Designing a nanobody against Fusobacterium TraD

A phenylalanine sits in a loop near the end of our target chain, just beyond a helix, offering a binder a flat, oily ring. The chain comes from the conjugal transfer protein TraD of Fusobacterium, and our binder was a nanobody of 119 residues. All structures and binding effects here were predicted by a model, and none is an experimental finding.

The target: MNFLTKKRTAHLIQKGALLEIAGIDNIDTEILLGYLLWFKDVPEEKLEKLKVRGREEFKRRNRNFIK

The starting nanobody: QVKLEESGGGLVQAGRSLRLSCAASEHTFSFANMGWFRQAPGKERESVAVINVLSDITSYADSVKGRFTISRDNAKKTLYLQMNSLKPEDTAVYYCAAEPLYSLGVVSWGQGTQVTVSS

In silico complex, binder last:
Amino acid sequence: MNFLTKKRTAHLIQKGALLEIAGIDNIDTEILLGYLLWFKDVPEEKLEKLKVRGREEFKRRNRNFIK
Amino acid sequence: QVKLEESGGGLVQAGRSLRLSCAASEHTFSFANMGWFRQAPGKERESVAVINVLSDITSYADSVKGRFTISRDNAKKTLYLQMNSLKPEDTAVYYCAAEPLYSLGVVSWGQGTQVTVSS
């Protein structure tokens, strides 16, 4: 596996870890894909709210790491 | 097996700065949350600063906010803690720590580096 393939693989795994964080890694694959495709329908004005929600979850997990 | 190696500790005067380094593997830097913890004599180990692997979101203990900065260099596979405006109460053994995304709650620790801040 060359350097570029390793970086792509790591990127995919890192994005996939978000599914475990969100608690949806074990749902039906077709349902999961359908859910993710809803992102195409998310209005631009809601993107900041999504970022805030994600940022707060990362902060919460940082606090759990420190225990 | 996660291996973490701290360096950069020492004796410094209050008000001065020190930078700690922690070397780790490419795997750790791709897949583990990382942080710095410290343990002063007679006290429990406490979190100093942590950085999330997925977003680079950082979190700091209140006692070090504004003085310490956690950062990492993925190309050098090194985690840093820049410690400015050091105080005698910062005296402790400082540990590098890693929590893999696939084993949340399981923390690997370095052997520690002593930081001593004289008045």
């Amino acid at each position: 596996m060359n350097f570029l393939t390793k970086k792509r693989t790591a990127h995919l795994i890192q994005k996939g870890a978000l599914l475990e964080i969100a608690g949806i890694d074990n749902i039906d694959t077709e349902i999961l894909l359908g859910y993710l495709l809803w992102f195409k329908d998310v209005p631009e004005e809601k993107l900041e709210k999504l970022k805030v929600r994600g940022r707060e979850e990362f902060k919460r997990r940082n606090r759990n790491f420190i225990k | 097996q996660v291996k973490l190696e701290e360096s950069g500790g020492g004796l410094v005067q209050a008000g001065r700065s020190l930078r700690l380094s922690c070397a780790a593997s490419e795997h750790t830097f791709s897949f583990a949350n990382m942080g710095w913890f410290r343990q002063a004599p007679g006290k429990e180990r406490e979190s100093v600063a942590v950085i999330n692997v997925l977003s680079d979101i950082t979190s700091y203990a209140d006692s070090v906010k504004g003085r310490f900065t956690i950062s990492r260099d993925n190309a050098k596979k090194t985690l840093y803690l820049q410690m400015n405006s050091l105080k005698p109460e910062d005296t402790a053994v400082y540990y590098c720590a890693a929590e893999p995304l696939y084993s949340l709650g399981v923390v690997s620790w370095g052997q520690g580096t002593q930081v001593t801040v004289s008045s």

We number straight along each chain, without an antibody scheme. That phenylalanine is target F65, and the binder initially met it with N33, F37, V50, E99 and V107. The binder's CDR2 loop lay along the helix bearing target F58 and N62, while CDR1 faced another helix, at A10, I13 and Q14. A script chose the mutations, always in the binder, and each variant was built on the current lead, the best design to that point.

We began with N33R in CDR1, where the asparagine lay against target F65. Once it was introduced, the nanobody became a far tighter binder in the prediction, and this variant became the current lead. The arginine touched F65 and R61 and hydrogen-bonded to the R61 backbone. That reach presumably outweighed the cost of bringing positive charges together. The whole pose also shifted: binder F29 settled against target F3, K7 and A10, while binder S30 and F31 lost their contacts.

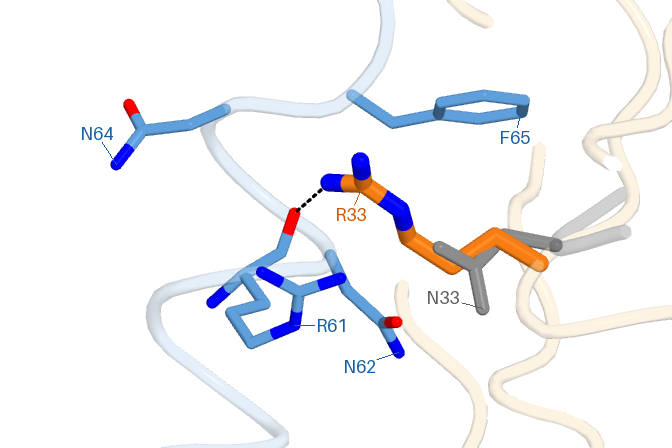
N33R, with the old side chain in gray, the new one in orange, and target R61, N62, N64 and F65 in blue. Only one of the repeated predictions is pictured each time, with dashes for its possible hydrogen bonds; the text follows the consensus of the predictions, so the two can differ.

Next came L54F+L101V. In CDR2, L54 touched target Q14 and F58; in CDR3, L101 touched I13 and Q14. With this pair included, the binder was predicted to underperform the current lead. The new ring also reached A17, L18 and I21, but the valine kept only I13, and binder F29 left F3, K7 and A10. The gain in one loop may have been paid for in another.

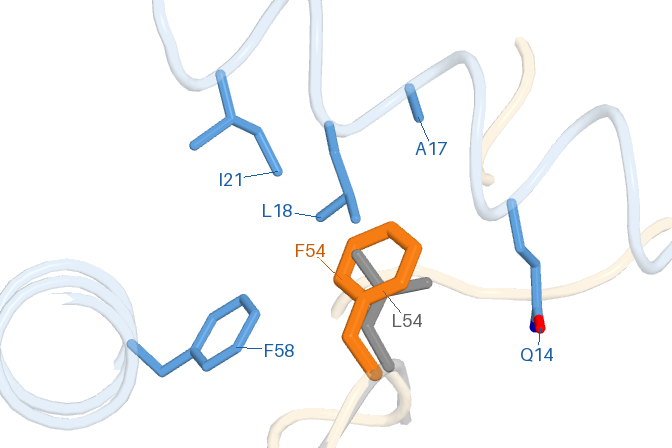
L54F with target Q14, A17, L18, I21 and F58.

R33K+V50W changed the arginine that bonded to target R61 and the CDR2 valine that lay against N62 and F65. When these were introduced, the modelled complex was far weaker. No reliable binding arrangement emerged. Lysine may not reproduce arginine's bond, or tryptophan may be too bulky for the valine's space; we cannot separate the two.

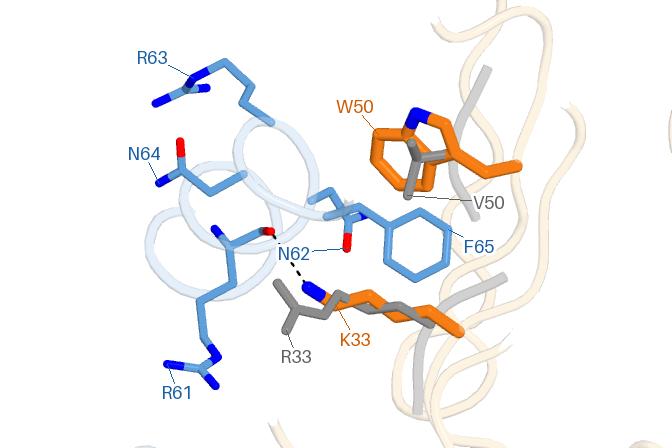
R33K+V50W with target R61, N62, R63, N64 and F65.

F29H replaced a CDR1 ring that touched target F3, K6, K7 and A10, at a position whose backbone bonded to Q14. For this variant, expected binding was on par with the current lead's, so the lead stayed. Histidine kept only the backbone bond, and binder L101 slipped off I13. Apparently the phenylalanine's many contacts were worth little on balance.

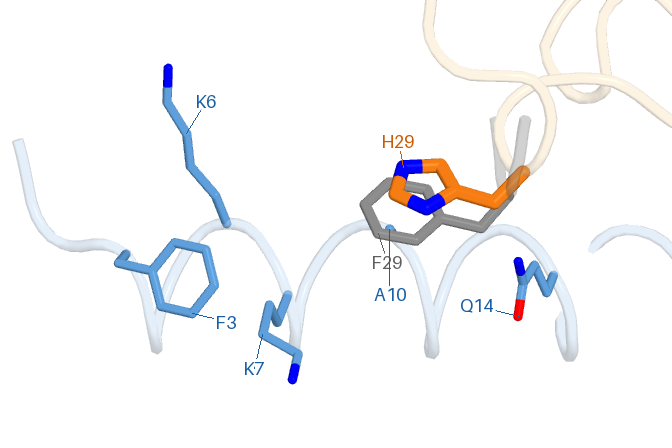
F29H with target F3, K6, K7, A10 and Q14.

F29D+L101I removed the same ring and changed the leucine beside target I13 and Q14. Here predicted binding held, and neither mutation was kept. Aspartate retained just the bond to Q14, while isoleucine touched I13 and A17. A backbone hydrogen bond needs no particular side chain, which may explain the tolerance.

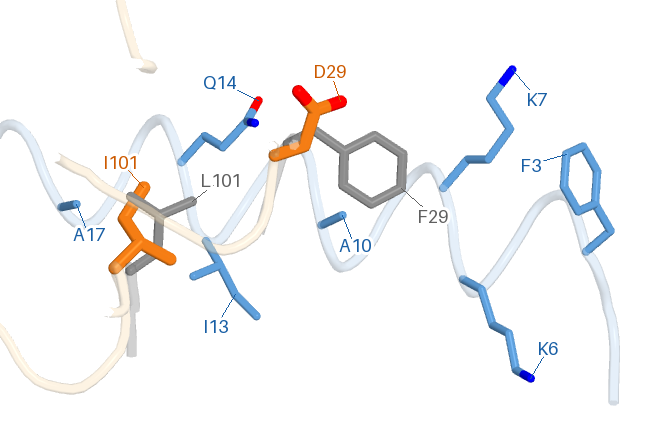
F29D+L101I with target F3, K6, K7, A10, I13, Q14 and A17.

F29Y+I51F added a hydroxyl to that ring and enlarged a CDR2 residue that only grazed target N62. Once both were introduced, the nanobody became a weaker binder in the model. Tyrosine kept A10 and the Q14 bond, and F51 still hardly met the target. Binder N52 even gained a hydrogen bond to N62, so the contacts offer no clear explanation.

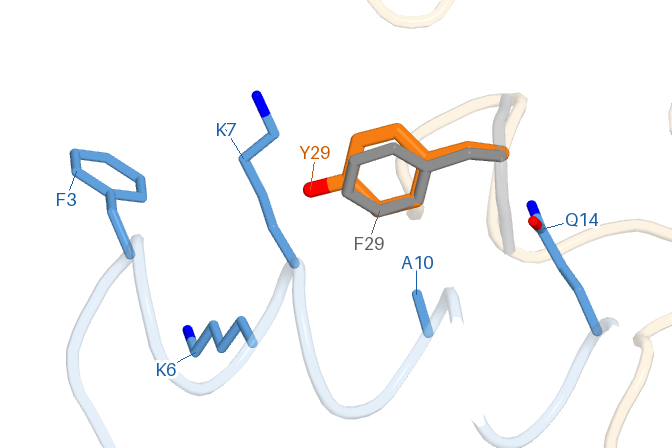
F29Y with target F3, K6, K7, A10 and Q14.

Then came L54F alone, replacing the leucine between target Q14 and F58. With it included, the binder was expected to fall short of the current lead. The ring again reached A17, L18 and I21, but binder F29 lost F3, K7 and its bond to Q14. Both variants carrying this ring had disturbed F29, suggesting that CDR1, as it stood, could not accommodate the change.

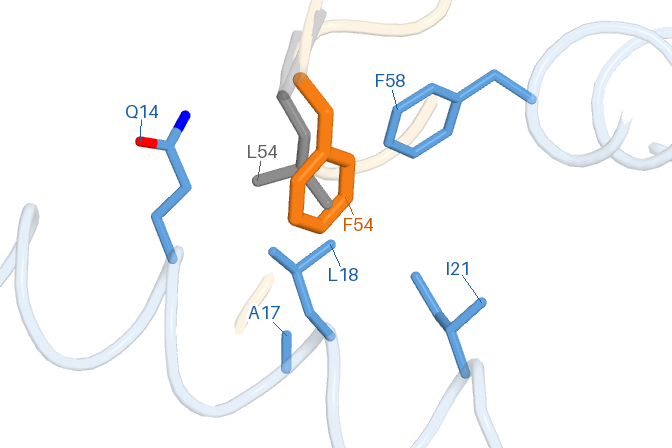
L54F with target Q14, A17, L18, I21 and F58.

S30F changed a CDR1 serine that had no stable contact with the target. When it was introduced, the computed complex was weaker. The new ring found target A10 and I13, while its neighbour F29 lost F3, K7 and A10. The adjacent phenylalanines may have been competing for the same stretch of helix.

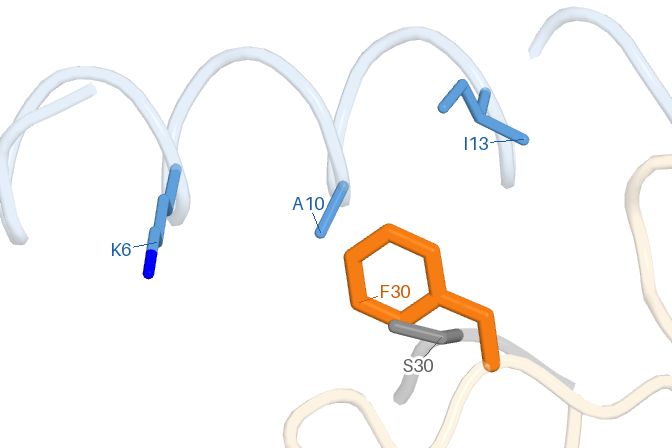
S30F with target K6, A10 and I13.

R33A+S55L cut back the arginine at target R61 and F65 and enlarged a CDR2 serine beside F58. For this variant, we expected binding far weaker than the current lead's. Alanine still touched F65 but had lost R61, and leucine found nothing beyond F58. Losing the arginine's hydrogen bond is a plausible cause, though the leucine may have contributed.

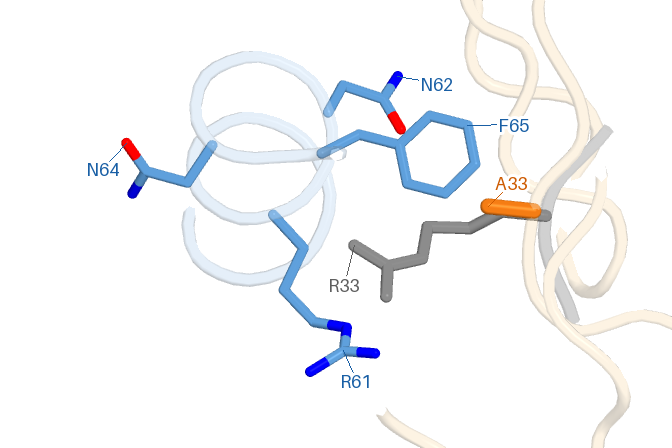
R33A with target R61, N62, N64 and F65.

G35K+S55N changed a CDR1 glycine that just brushed target F65, along with the serine beside F58. With this pair, predicted binding worsened sharply. Asparagine stayed on F58, and lysine touched F65 and bonded to its backbone. However, binder F37 lost F65 and I66, and R33 no longer lay against R61. A long side chain in place of glycine probably crowded the space around F65.

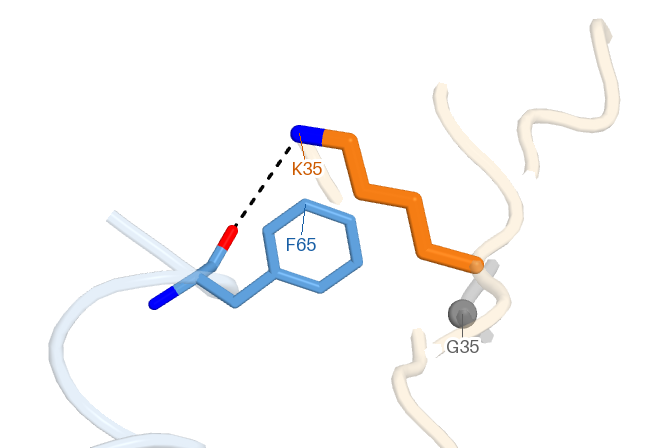
G35K with target F65.

E99I replaced a CDR3 glutamate that rested against target F65. Once it was introduced, the nanobody became a far weaker binder by prediction. The model could not place it on the target with confidence. An oily residue might seem suited to an aromatic partner, but perhaps the branched isoleucine fitted poorly, or the glutamate's charge had helped offset binder R33 and target R61.

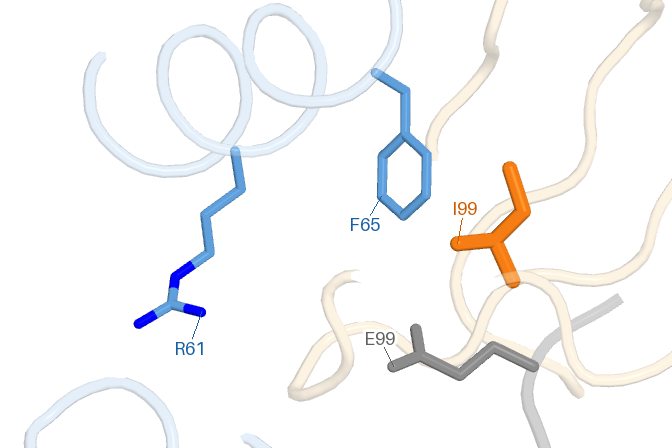
E99I with target R61 and F65.

H27Y+V50D changed a CDR1 histidine touching target F3 and the valine against N62 and F65. With these included, the binder was predicted to trail far behind the current lead. Again, no dependable pose was found. Putting a carboxylate against an oily ring is likely to be costly, although we cannot exclude the tyrosine.

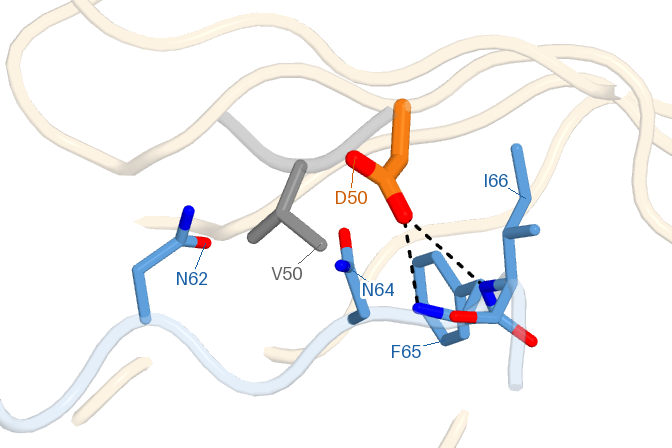
V50D with target N62, N64, F65 and I66.

F29D+S30F combined mutations we had met separately, removing the ring at target F3, K6, K7 and A10 and replacing the unengaged serine next to it. When both were introduced, the modelled complex was tighter, and this variant became the current lead. D29 kept the backbone bond to Q14, F30 lay along K6, T9, A10 and I13, and binder E26 gained a salt bridge to K6. Since S30F alone had hurt, the new ring seemed to need the old one out of its way.

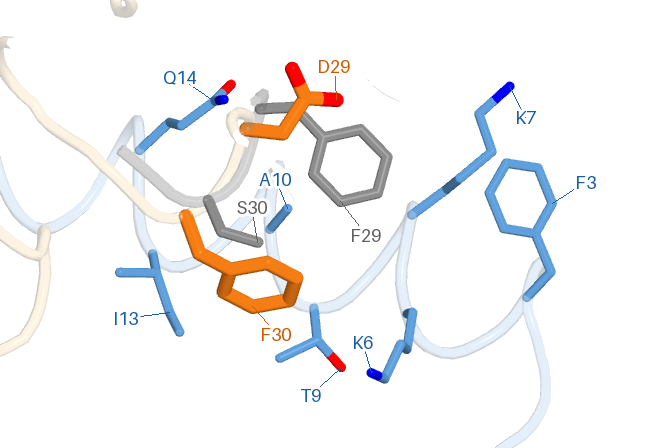
F29D+S30F with target F3, K6, K7, T9, A10, I13 and Q14.

L54F+L101V returned on this background, replacing the leucine at target Q14 and F58 and the one at I13 and Q14. For this variant, expected binding was stronger than the current lead's, and it took over as lead. F54 added A17, L18 and I21, V101 kept both I13 and Q14, and binder L104 reached I21. The same pair had hurt earlier. With F29 gone, the ring could apparently cover this oily patch between the helices at no cost to CDR1, though the valine's share is unknown.

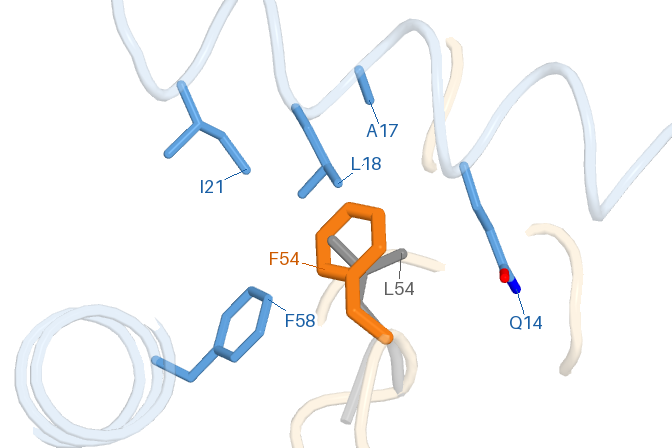
L54F with target Q14, A17, L18, I21 and F58.

D29M+V50Q changed the aspartate whose backbone bonded to target Q14 and the valine against N62 and F65. Here computed binding worsened greatly. Methionine added K6, K7 and A10, and glutamine bonded to the N62 backbone. Yet binder F30 lost T9 and I13, and binder A97 lost F65. Methionine may have revived the competition in CDR1, and polar glutamine may have suited F65 poorly.

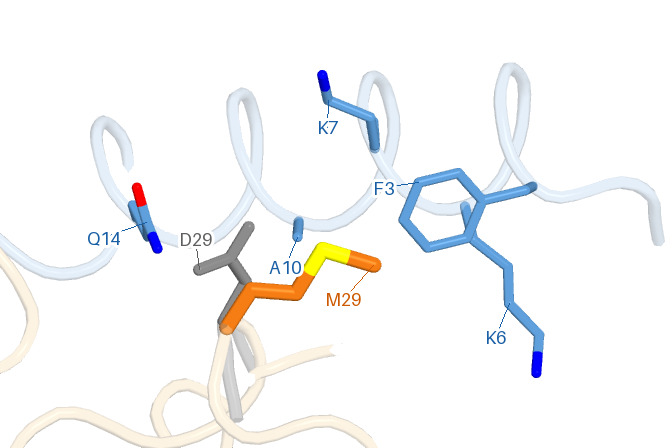
D29M with target F3, K6, K7, A10 and Q14.

F30S+F54L took away the ring along target K6, T9, A10 and I13 and the ring spanning Q14 to F58. Once these reversions were introduced, the nanobody became a weaker binder in the prediction. Serine made no lasting contact, leucine kept only Q14 and F58, and the salt bridge from binder E26 to K6 disappeared. This suggests that the rings helped, without telling us how much each gave.

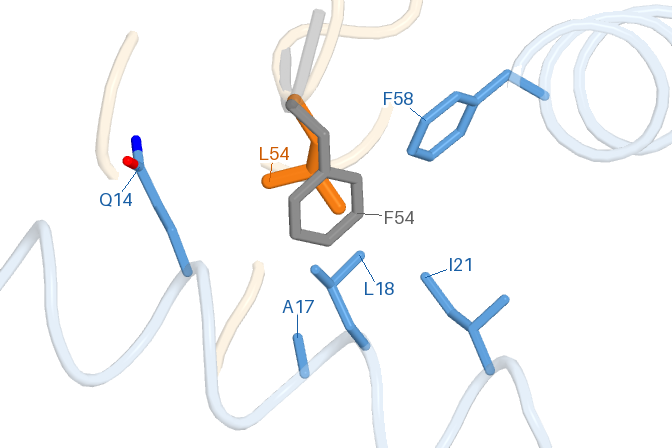
F54L with target Q14, A17, L18, I21 and F58.

V50M+F54Y lengthened the valine against target N62 and F65 and added a hydroxyl to the ring touching Q14, A17, L18, I21 and F58. With both included, the binder was predicted to do far worse than the current lead. Methionine kept the valine's partners, and tyrosine bonded to the Q14 backbone but lost A17. Binder S55 left F58, and S59 no longer rested against N62, so either larger residue may have nudged CDR2 out of place.

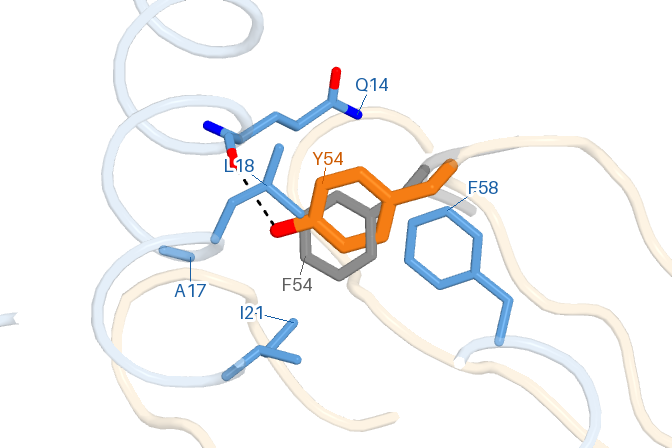
F54Y with target Q14, A17, L18, I21 and F58.

The best design overall thus carried F29D+S30F+N33R+L54F+L101V. It was predicted to bind far better than the start, with a confidently modelled interface.

Its sequence: QVKLEESGGGLVQAGRSLRLSCAASEHTDFFARMGWFRQAPGKERESVAVINVFSDITSYADSVKGRFTISRDNAKKTLYLQMNSLKPEDTAVYYCAAEPVYSLGVVSWGQGTQVTVSS

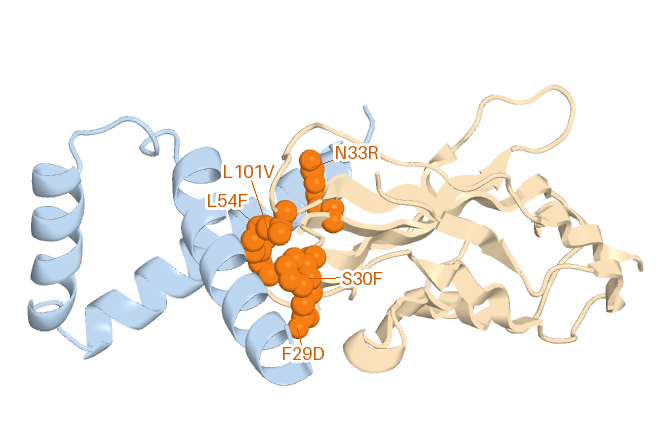
The final complex, with the target in pale blue, the binder in pale orange, and side chains that differ from the start as orange spheres.

So what did this target want? Around target F65 and I66, the predictions favored a close-fitting cradle that included binder F37, V50, A97, E99 and V107, with arginine at 33 reaching the backbone of target R61. They favored keeping glutamate at 99, and probably glycine at 35 and a small, oily valine at 50. Every variant that put something larger, polar or charged at 50 did far worse, although each carried another mutation too.

Along the helices, the predictions favored phenylalanine at binder 30, over target K6, T9, A10 and I13, and at 54, over A17, L18, I21 and F58, with valine at 101 alongside. Both rings appeared only in improved designs that had aspartate in place of the bulky F29. Polar links completed the interface: binder E26 to target K6, the backbone of 29 to Q14, and S59 and the backbone of I57 to N62. The predictions argued against adjacent rings at 29 and 30, and against buying a new hydrogen bond at the expense of the packing around it.